Client: Which surface of the target does this antibody Fv cover?

Consultant: The target is an ArnR1-like winged helix-turn-helix domain-containing protein from Desulfobacterales. The Fv covers a helical face and two neighboring strands with their connecting loop. Every structure and change in binding here is computed, not measured.

Client: The target sequence is: MSRDIKDIKKDILDQFRAIEGEENDVIPENWLIEEYLPFLNSFEKRDFEKAIKQLAAKGFLKYEMKGSVPKLKLTEKGANLIH
The starting design is: VH: EVQLVESGGGLVQPGGSLRLSCAASGFNLEYYAMNWVRQAPGKGLEWVGEIYVSVFLYTTHYAESVKGRFTISRDDSKNSLYLQMNSLKTEDTAVYYCARLGSNKSDNPNSVLHKHPWGQGTTVTVSS VL: DIVMTQTPLSLSVTPGQPASISCKSSQSLLWSDGTNLLNWVLQKPGQSPQRLIYEASNRSSGVPDRFSGSGSGTDFTLKISRVEAEDVGVYYCMQNYYGYTFGQGTKLEIK

Computed backbone of the complex, before any changes:
């Protein structure tokens, strides 16, 4: 079954719910890299990029560097959304 | 098994060009920022540059000593990383390594996220 | 540029004895989340480098627990509780706070 962009946004937010995510929490990278992204087809990986951009544009997520390492984090607005 | 293998080194004259490749196996390169590091004969390690993943628009960063002359690229479908070297100087003579220098966190101690592979290196000699 | 300074540059140790290597950075490597963006890398003779420690104190996969990292801010230490023959090589500290910069290296030899 393929996922559309709405499904992907839900998967991301549900993962933050599962860890009881708070402001500035990093997405669980082991889940993302080892359990989620490898099972997406090429269209879904494209939609994943769009989903991240849309969640960031709405202020729910942010890209922030931790030194020279890029991180995907939950914002205060995002934390309020998942509760 | 997590592994990186560099290739494409050789002898080239000053002002010449050379392209290095790095093939990854045992993990998907597409999820990680990747780096080139070099070591001149008898010298220490020197960072060359970094390329980020697709969601960061493949952004690149370079050491000042190579900026404008070297270009890092990747082909995630081939699980490969590249270093294009132009306008080579004798000072660029070194063993070149690809490596995963960034760090990610995992609760699983056996996760590949805790592995920080380096390749075996490929030698570039810039000499008349 | 963040300058990394290692001491000593050379170290000769009797097997079974401890070793300690110091690394100083020209600016703080303490990130706002309380972690220090400092790494230790070992290059054994004739081999490619390998990362031993990341974020000042976390061992990479497969690294023996006789290796430990400590420190914060600008001052960091790598300790080997009991040096073994396989530990010979050059040890580098590496910062990833802004770009990447290596120290000069510390050559560890067996007496």
């Amino acid at each position: 079954m393929s996922r559309d962009i709405k499904d992907i946004k839900k998967d991301i937010l549900d993962q933050f719910r599962a860890i009881e995510g708070e402001e500035n929490d990093v997405i669980p990278e082991n889940w993302l890299i080892e359990e989620y992204l490898p099972f997406l087809n090429s269209f879904e990986k494209r939609d994943f990029e769009k989903a991240i951009k849309q969640l960031a544009a709405k202020g729910f997520l942010k890209y922030e560097m931790k030194g020279s390492v890029p991180k995907l984090k939950l914002t205060e607005k995002g934390a309020n959304l998942i509760h | 098994e997590v592994q990186l293998v560099e290739s494409g080194g050789g002898l080239v004259q000053p002002g010449g060009s050379l392209r290095l490749s790095c093939a990854a196996s045992g993990f998907n390169l597409e999820y990680y920022a990747m780096n080139w590091v070099r070591q001149a004969p008898g010298k220490g390690l020197e960072w060359v540059g970094e390329i980020y993943v697709s969601v960061f628009l493949y952004t690149t960063h370079y050491a000042e000593s190579v900026k404008g002359r070297f270009t890092i690229s990747r082909d995630d479908s081939k699980n490969s990383l590249y270093l294009q070297m132009n306008s080579l100087k004798t000072e660029d003579t070194a063993v070149y390594y690809c490596a995963r220098l960034g760090s990610n966190k995992s609760d699983n101690p056996n996760s590949v996220l805790h592995k920080h592979p380096w390749g075996q290196g490929t030698t570039v000699t810039v000499s008349s | 540029d963040i300058v990394m300074t290692q001491t000593p540059l050379s170290l000769s140790v009797t097997p079974g004895q401890p070793a300690s290597i110091s690394c100083k950075s020209s600016q703080s490597l303490l990130w706002s989340d309380g972690t220090n963006l400092l790494n230790w890398v070992l290059q054994k003779p004739g081999q490619s480098p390998q990362r031993l420690i990341y974020e000042a104190s976390n061992r990479s996969s497969g690294v023996p627990d006789r290796f430990s990292g400590s420190g914060s801010g600008t001052d960091f230490t790598l300790k080997i509780s009991r040096v073994e023959a396989e530990d010979v090589g050059v040890y580098y500290c590496m910062q990833n706070y802004y770009g990447y910069t290596f120290g000069q290296g510390t050559k560890l030899e067996i007496k």

Consultant: Numbering is sequential along each chain, not by an antibody scheme. Binder residues carry VH or VL; the others are the target's.

Client: With VH N104R/S106Q and VL D33W, would the modelled complex be more or less stable?

Consultant: VH Asn104 hydrogen-bonds to Glu29, VH Ser106 rests against Asn30, and VL Asp33 forms a salt bridge with Lys66. The complex is predicted to be far less stable than at the start. No reliable pose emerges; bulkier side chains may disrupt these polar contacts.

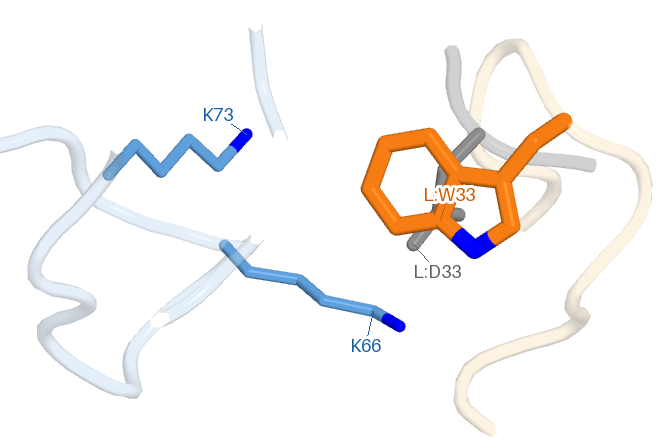
VL D33W overlaid on the earlier pose, with the old side chain gray, the new one orange, and target Lys66 and Lys73 blue. Dashes in these pictures mark polar contacts in a single prediction; only those that persist from model to model count as bonds in the text.

Client: Is VH F56I with VL W31D/D33E expected to gain or lose affinity?

Consultant: VH Phe56 touches Tyr63 and Pro70, VL Trp31 covers Met65 through Gly67, and VL Asp33 pairs with Lys66. A large loss is predicted. The variant cannot be placed confidently, though removing two aromatic rings plausibly costs packing.

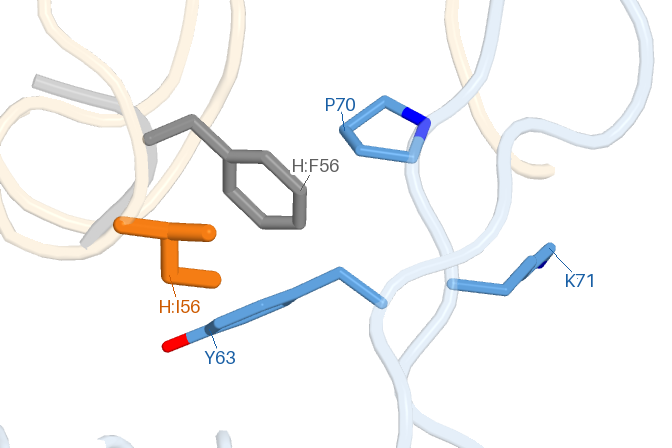
VH F56I overlaid on the earlier pose, with target Tyr63, Pro70 and Lys71.

Client: Is VH V55L predicted to make the binder stick better?

Consultant: VH Val55 sits against Phe48 and Glu49. Yes, predicted binding improves, and this becomes the current lead. Leucine touches Glu49, Ile52 and Tyr63, so its extra length seems to span from helix to strand.

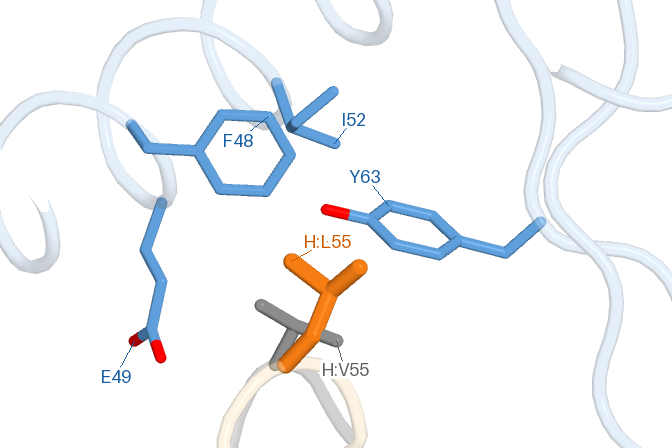
VH V55L with target Phe48, Glu49, Ile52 and Tyr63.

Client: Is VH Y52R with VL W31D predicted to bind less well than the current lead?

Consultant: VH Tyr52 contacts Met65 and Pro70 and hydrogen-bonds to the Ser68 backbone; VL Trp31 lies against Lys66 and Gly67. Yes, far less well in the prediction, with no dependable pose. Arginine may suit that nonpolar patch poorly, but its effect isn't isolated.

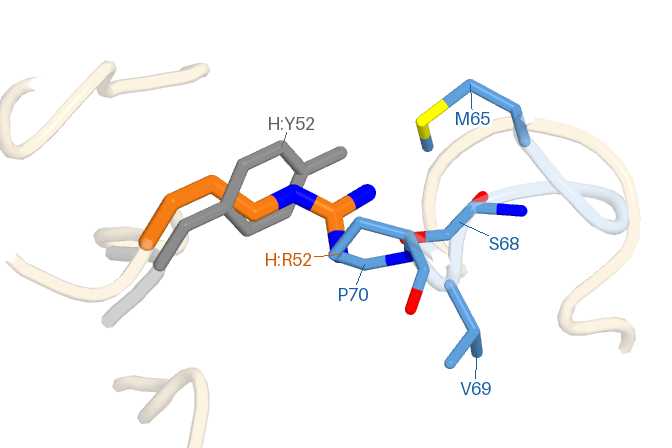
VH Y52R overlaid on the earlier pose, with target Met65, Ser68 and Pro70.

Client: True or false: VH Y31P/S103D with VL D33I would boost computed affinity.

Consultant: VH Tyr31 covers Ile33, Leu37 and Pro38, VH Ser103 has a backbone hydrogen bond with Lys71, and VL Asp33 pairs with Lys66. False; predicted affinity falls sharply. The pose is uncertain, but losing both a ring and a salt bridge could explain the fall.

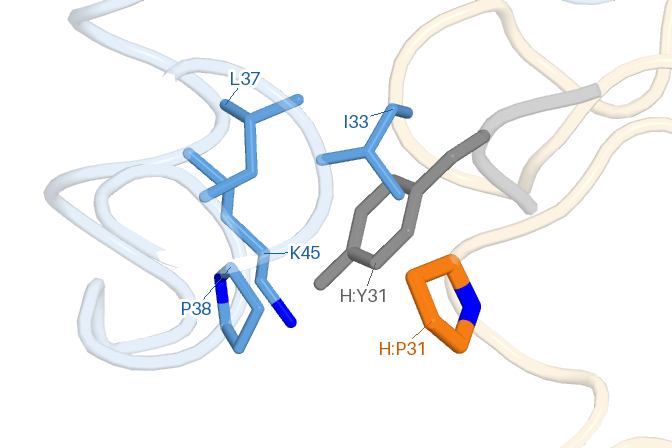
VH Y31P with target Ile33, Leu37 and Pro38.

Client: Would VH Y31F with VL W31D make the predicted complex more or less stable?

Consultant: VH Tyr31 lies on that same helical patch, and VL Trp31 on Lys66 and Gly67. The modelled complex is far more stable, and this variant becomes the current lead. VH Phe31 keeps the patch and adds Lys45, while VL Asp31 forms salt bridges with Lys66 and Lys73, despite nearby Glu64.

The pose also shifts. VH Tyr32 and VH Ala33 engage the loop around Ser68, VH Tyr52 releases Ser68 and Pro70, and VH Leu113 leaves Ile33. Charge pairing and the new fit may both help, but neither replacement earns sole credit, and VL W31D also appears in two much poorer variants.

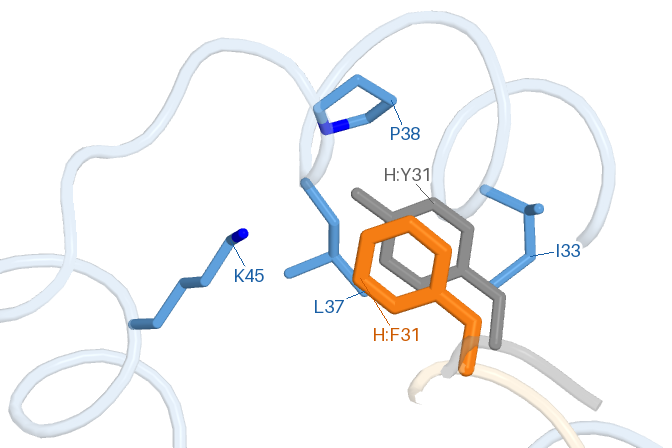
VH Y31F with target Ile33, Leu37, Pro38 and Lys45.

Client: Assess whether VH D107L with VL Y97A is predicted to gain or lose affinity.

Consultant: VH Asp107 only grazes Asn30, as VL Tyr97 does Lys66. The variant is expected to lose affinity. The leucine finds no steady contact, and the alanine stays marginal. Elsewhere, VL Asp31 and VL Ser32 lose Lys73, and VH Val112 loses Glu34, suggesting that the old residues help position their neighbors.

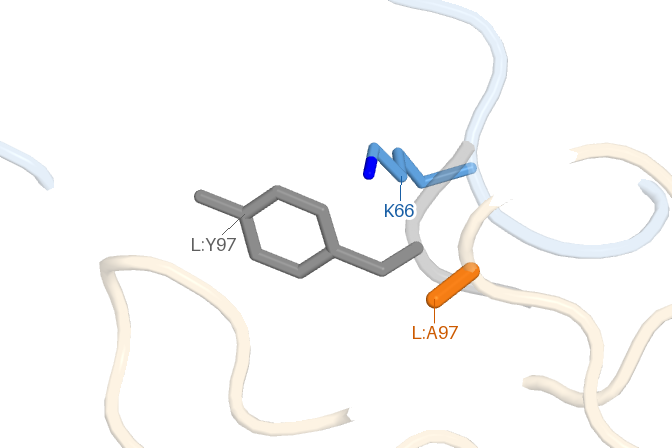
VL Y97A with target Lys66.

Client: Is VH Y32F/F56I/K105S expected to give a better grip?

Consultant: VH Tyr32 touches Ser68 and Val69, VH Phe56 spans Tyr63 through Met65 plus Pro70, and VH Lys105 has a backbone hydrogen bond with Glu29. No, predicted binding is far worse. VH Phe32 adds Ile33, but VH Ile56 trades Glu64 and Met65 for Phe48, and VH Ser105 hardly reaches Glu29. VH Ser54 and VH Leu55 also lose Glu49, the leucine turning to Leu37 and Lys45. That rearrangement probably costs more than it gains.

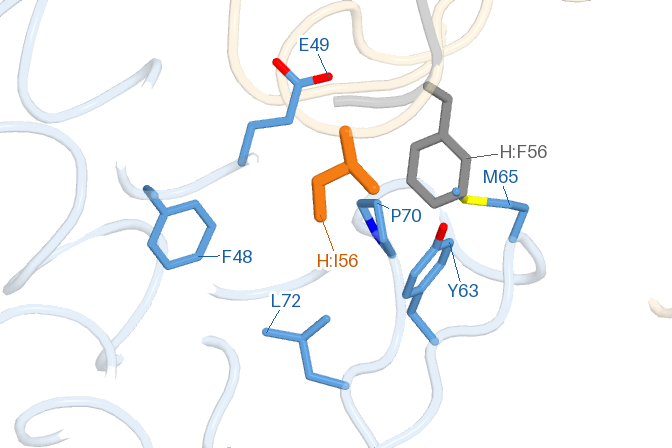
VH F56I, with the old binder overlaid on the new pose, near target Phe48, Tyr63, Met65 and Pro70.

Client: Is VH L55K expected to bind less well than the current lead?

Consultant: VH Leu55 nestles among Glu49, Ile52, Tyr63 and Pro70. Yes, it is predicted to bind far less well, and no trustworthy pose results. Despite Glu49, this largely nonpolar site probably penalizes burying a charge.

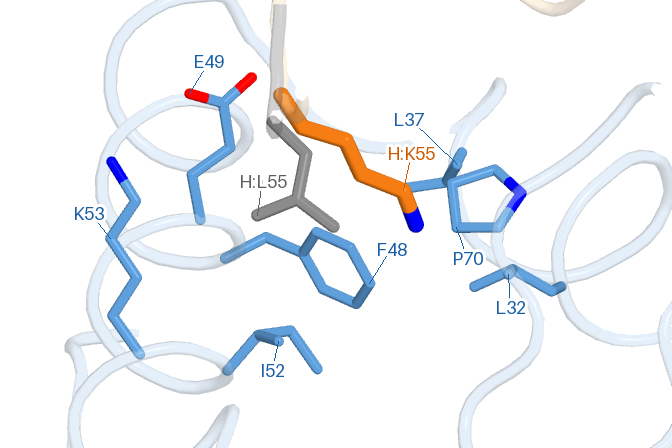
VH L55K overlaid on the earlier pose, with target Glu49, Ile52 and Pro70.

Client: True or false: VH F31Y/L57D with VL N96E raises modelled affinity.

Consultant: VH Phe31 touches Ile33, Leu37, Pro38 and Lys45, VH Leu57 brushes Lys53, and VL Asn96 hydrogen-bonds to the Lys66 backbone. True; predicted affinity rises, making this the current lead. VH Tyr31 keeps the patch and hydrogen-bonds to Lys45, VH Asp57 forms a salt bridge with Lys53, and VL Glu96 just skims Gly67. The new bonds to lysines may together outweigh the losses, which include the bridge from VL Asp31 to Lys73.

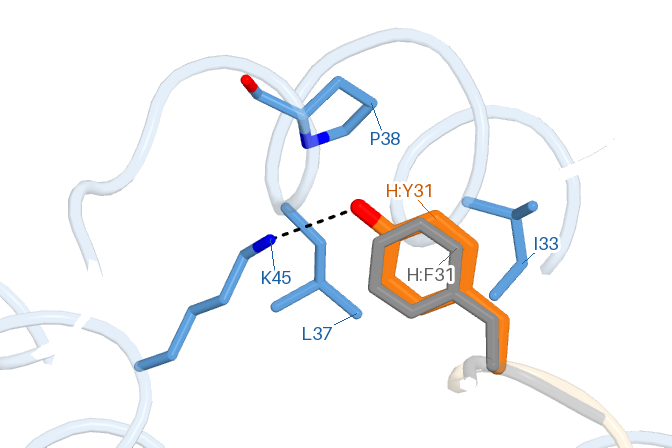
VH F31Y with target Ile33, Leu37, Pro38 and Lys45.

Client: If VH Y31I/V112D went in, would the computed complex be more or less stable?

Consultant: VH Tyr31 holds the helical patch and Lys45, and VH Val112 has a backbone hydrogen bond with Glu34. Less stable, as modelled. Isoleucine reaches only Ile33, and aspartate keeps the backbone bond but brings a like charge near Glu34. Both reduced packing and repulsion could contribute.

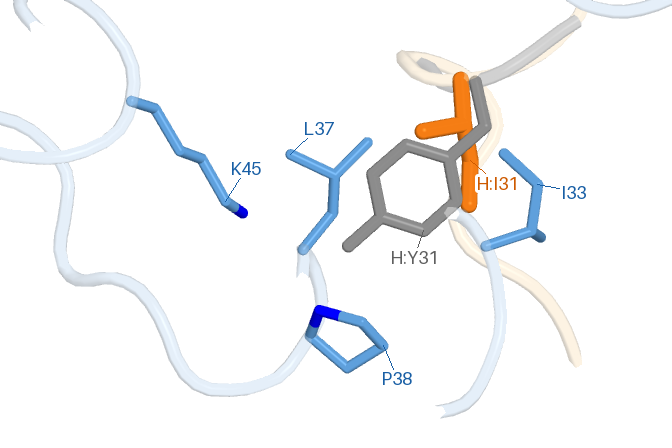
VH Y31I with target Ile33, Leu37, Pro38 and Lys45.

Client: Is VH Y52F expected to gain or lose affinity?

Consultant: VH Tyr52 now touches only Met65. Likely neither; predicted affinity holds, and the current lead stays. Phenylalanine keeps that contact, so the hydroxyl appears dispensable in this pose.

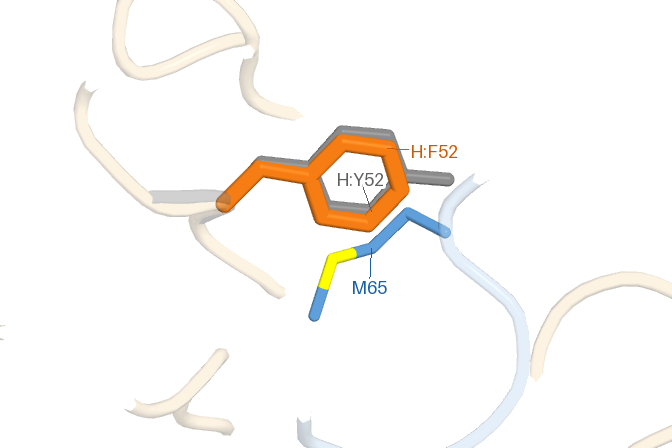
VH Y52F with target Met65.

Client: Is VH N104S predicted to make the binder stick better?

Consultant: VH Asn104 hydrogen-bonds to Glu29, Ser68 and the backbone of Ser68 and Val69. No, computed binding stays roughly level, so asparagine remains. Serine drops the backbone bonds but keeps those to Glu29 and Ser68, which seem sufficient.

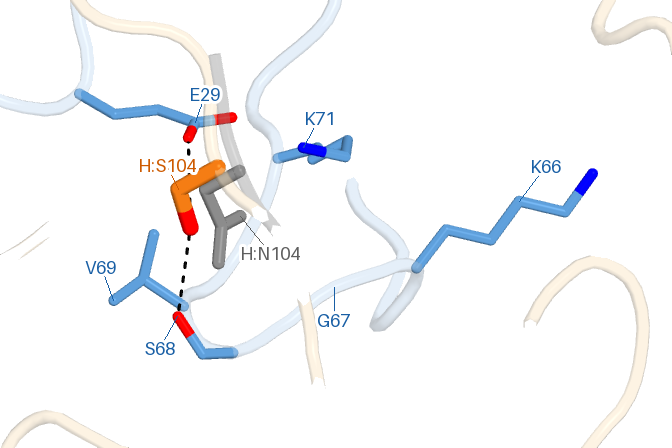
VH N104S with target Glu29, Ser68 and Val69.

Client: Is VH Y31M/N104S/S111K predicted to bind less well than the current lead?

Consultant: VH Tyr31 covers the helical patch, VH Asn104 links Glu29 with the loop, and VH Ser111 hydrogen-bonds to Glu34. Yes, far less well by prediction, with no credible pose. Since VH N104S is tolerated alone, suspicion falls on the lost ring, the long lysine, or both.

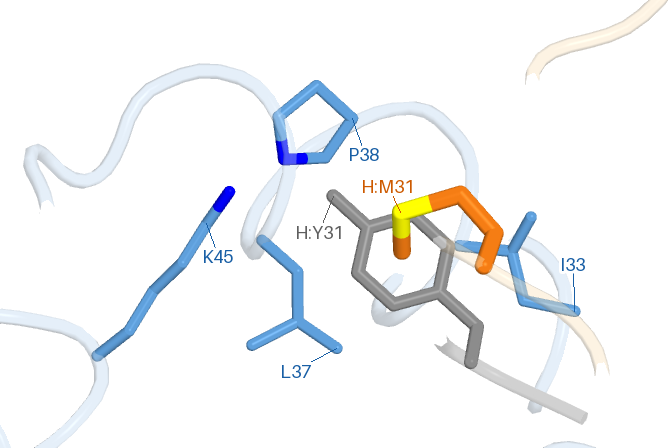
VH Y31M with target Ile33, Leu37, Pro38 and Lys45.

Client: True or false: VH L55V would boost computed affinity.

Consultant: VH Leu55 contacts Glu49, Ile52, Tyr63 and Pro70. False; predicted affinity goes down. Valine retains only Glu49, apparently too short to fill the site.

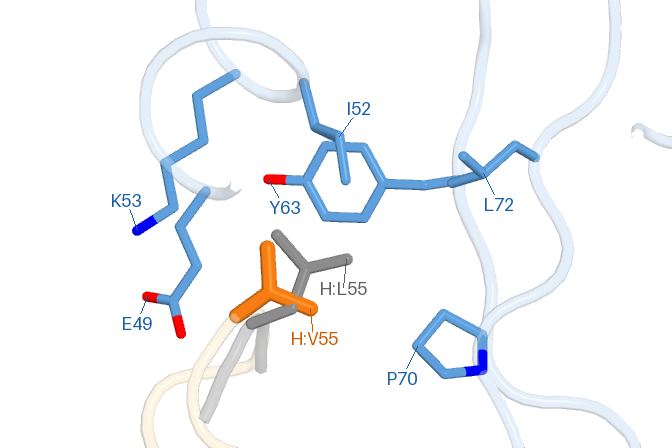
VH L55V with target Glu49, Ile52, Tyr63 and Pro70.

Client: Would VH F56Y leave the modelled complex more or less stable?

Consultant: VH Phe56 lies across Tyr63, Glu64, Met65 and Pro70. The complex is predicted to be less stable. Tyrosine keeps those contacts and adds hydrogen bonds to the Glu64 and Met65 backbone, so the contacts don't explain the loss.

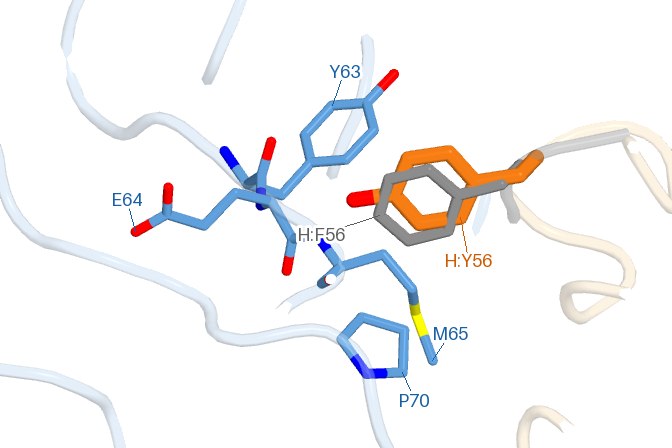
VH F56Y with target Tyr63, Glu64, Met65 and Pro70.

Client: Which design comes out best overall?

Consultant: The one carrying VH V55L/L57D and VL W31D/N96E, with tyrosine restored at VH position 31. It is predicted to bind far better than the start, with a confidently modelled interface.

Its sequence is: VH: EVQLVESGGGLVQPGGSLRLSCAASGFNLEYYAMNWVRQAPGKGLEWVGEIYVSLFDYTTHYAESVKGRFTISRDDSKNSLYLQMNSLKTEDTAVYYCARLGSNKSDNPNSVLHKHPWGQGTTVTVSS VL: DIVMTQTPLSLSVTPGQPASISCKSSQSLLDSDGTNLLNWVLQKPGQSPQRLIYEASNRSSGVPDRFSGSGSGTDFTLKISRVEAEDVGVYYCMQEYYGYTFGQGTKLEIK

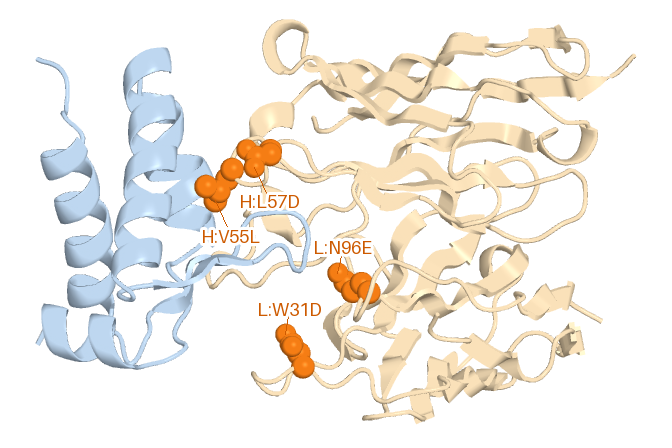
The whole final complex, with the target pale blue, the binder pale orange, and side chains differing from the start as orange spheres.

Client: What does this target want from a binder?

Consultant: The predictions favor nonpolar packing bordered by acidic side chains. They prefer an aromatic ring at VH 31 over Ile33, Leu37 and Pro38, leucine at VH 55 reaching Ile52 and Tyr63, and phenylalanine at VH 56. Either tyrosine or phenylalanine serves at VH 52, and either asparagine or serine at VH 104. Aspartates at VL 31 and VH 57 pair with Lys66 and Lys53, though their support comes only from combined replacements.

Single replacements argue against valine or lysine at VH 55 and tyrosine at VH 56. More tentatively, the predictions disfavor removing the rings at VH 31, 52 or 56, placing an acid beside Glu34, and assuming that residues with little direct contact are free to change.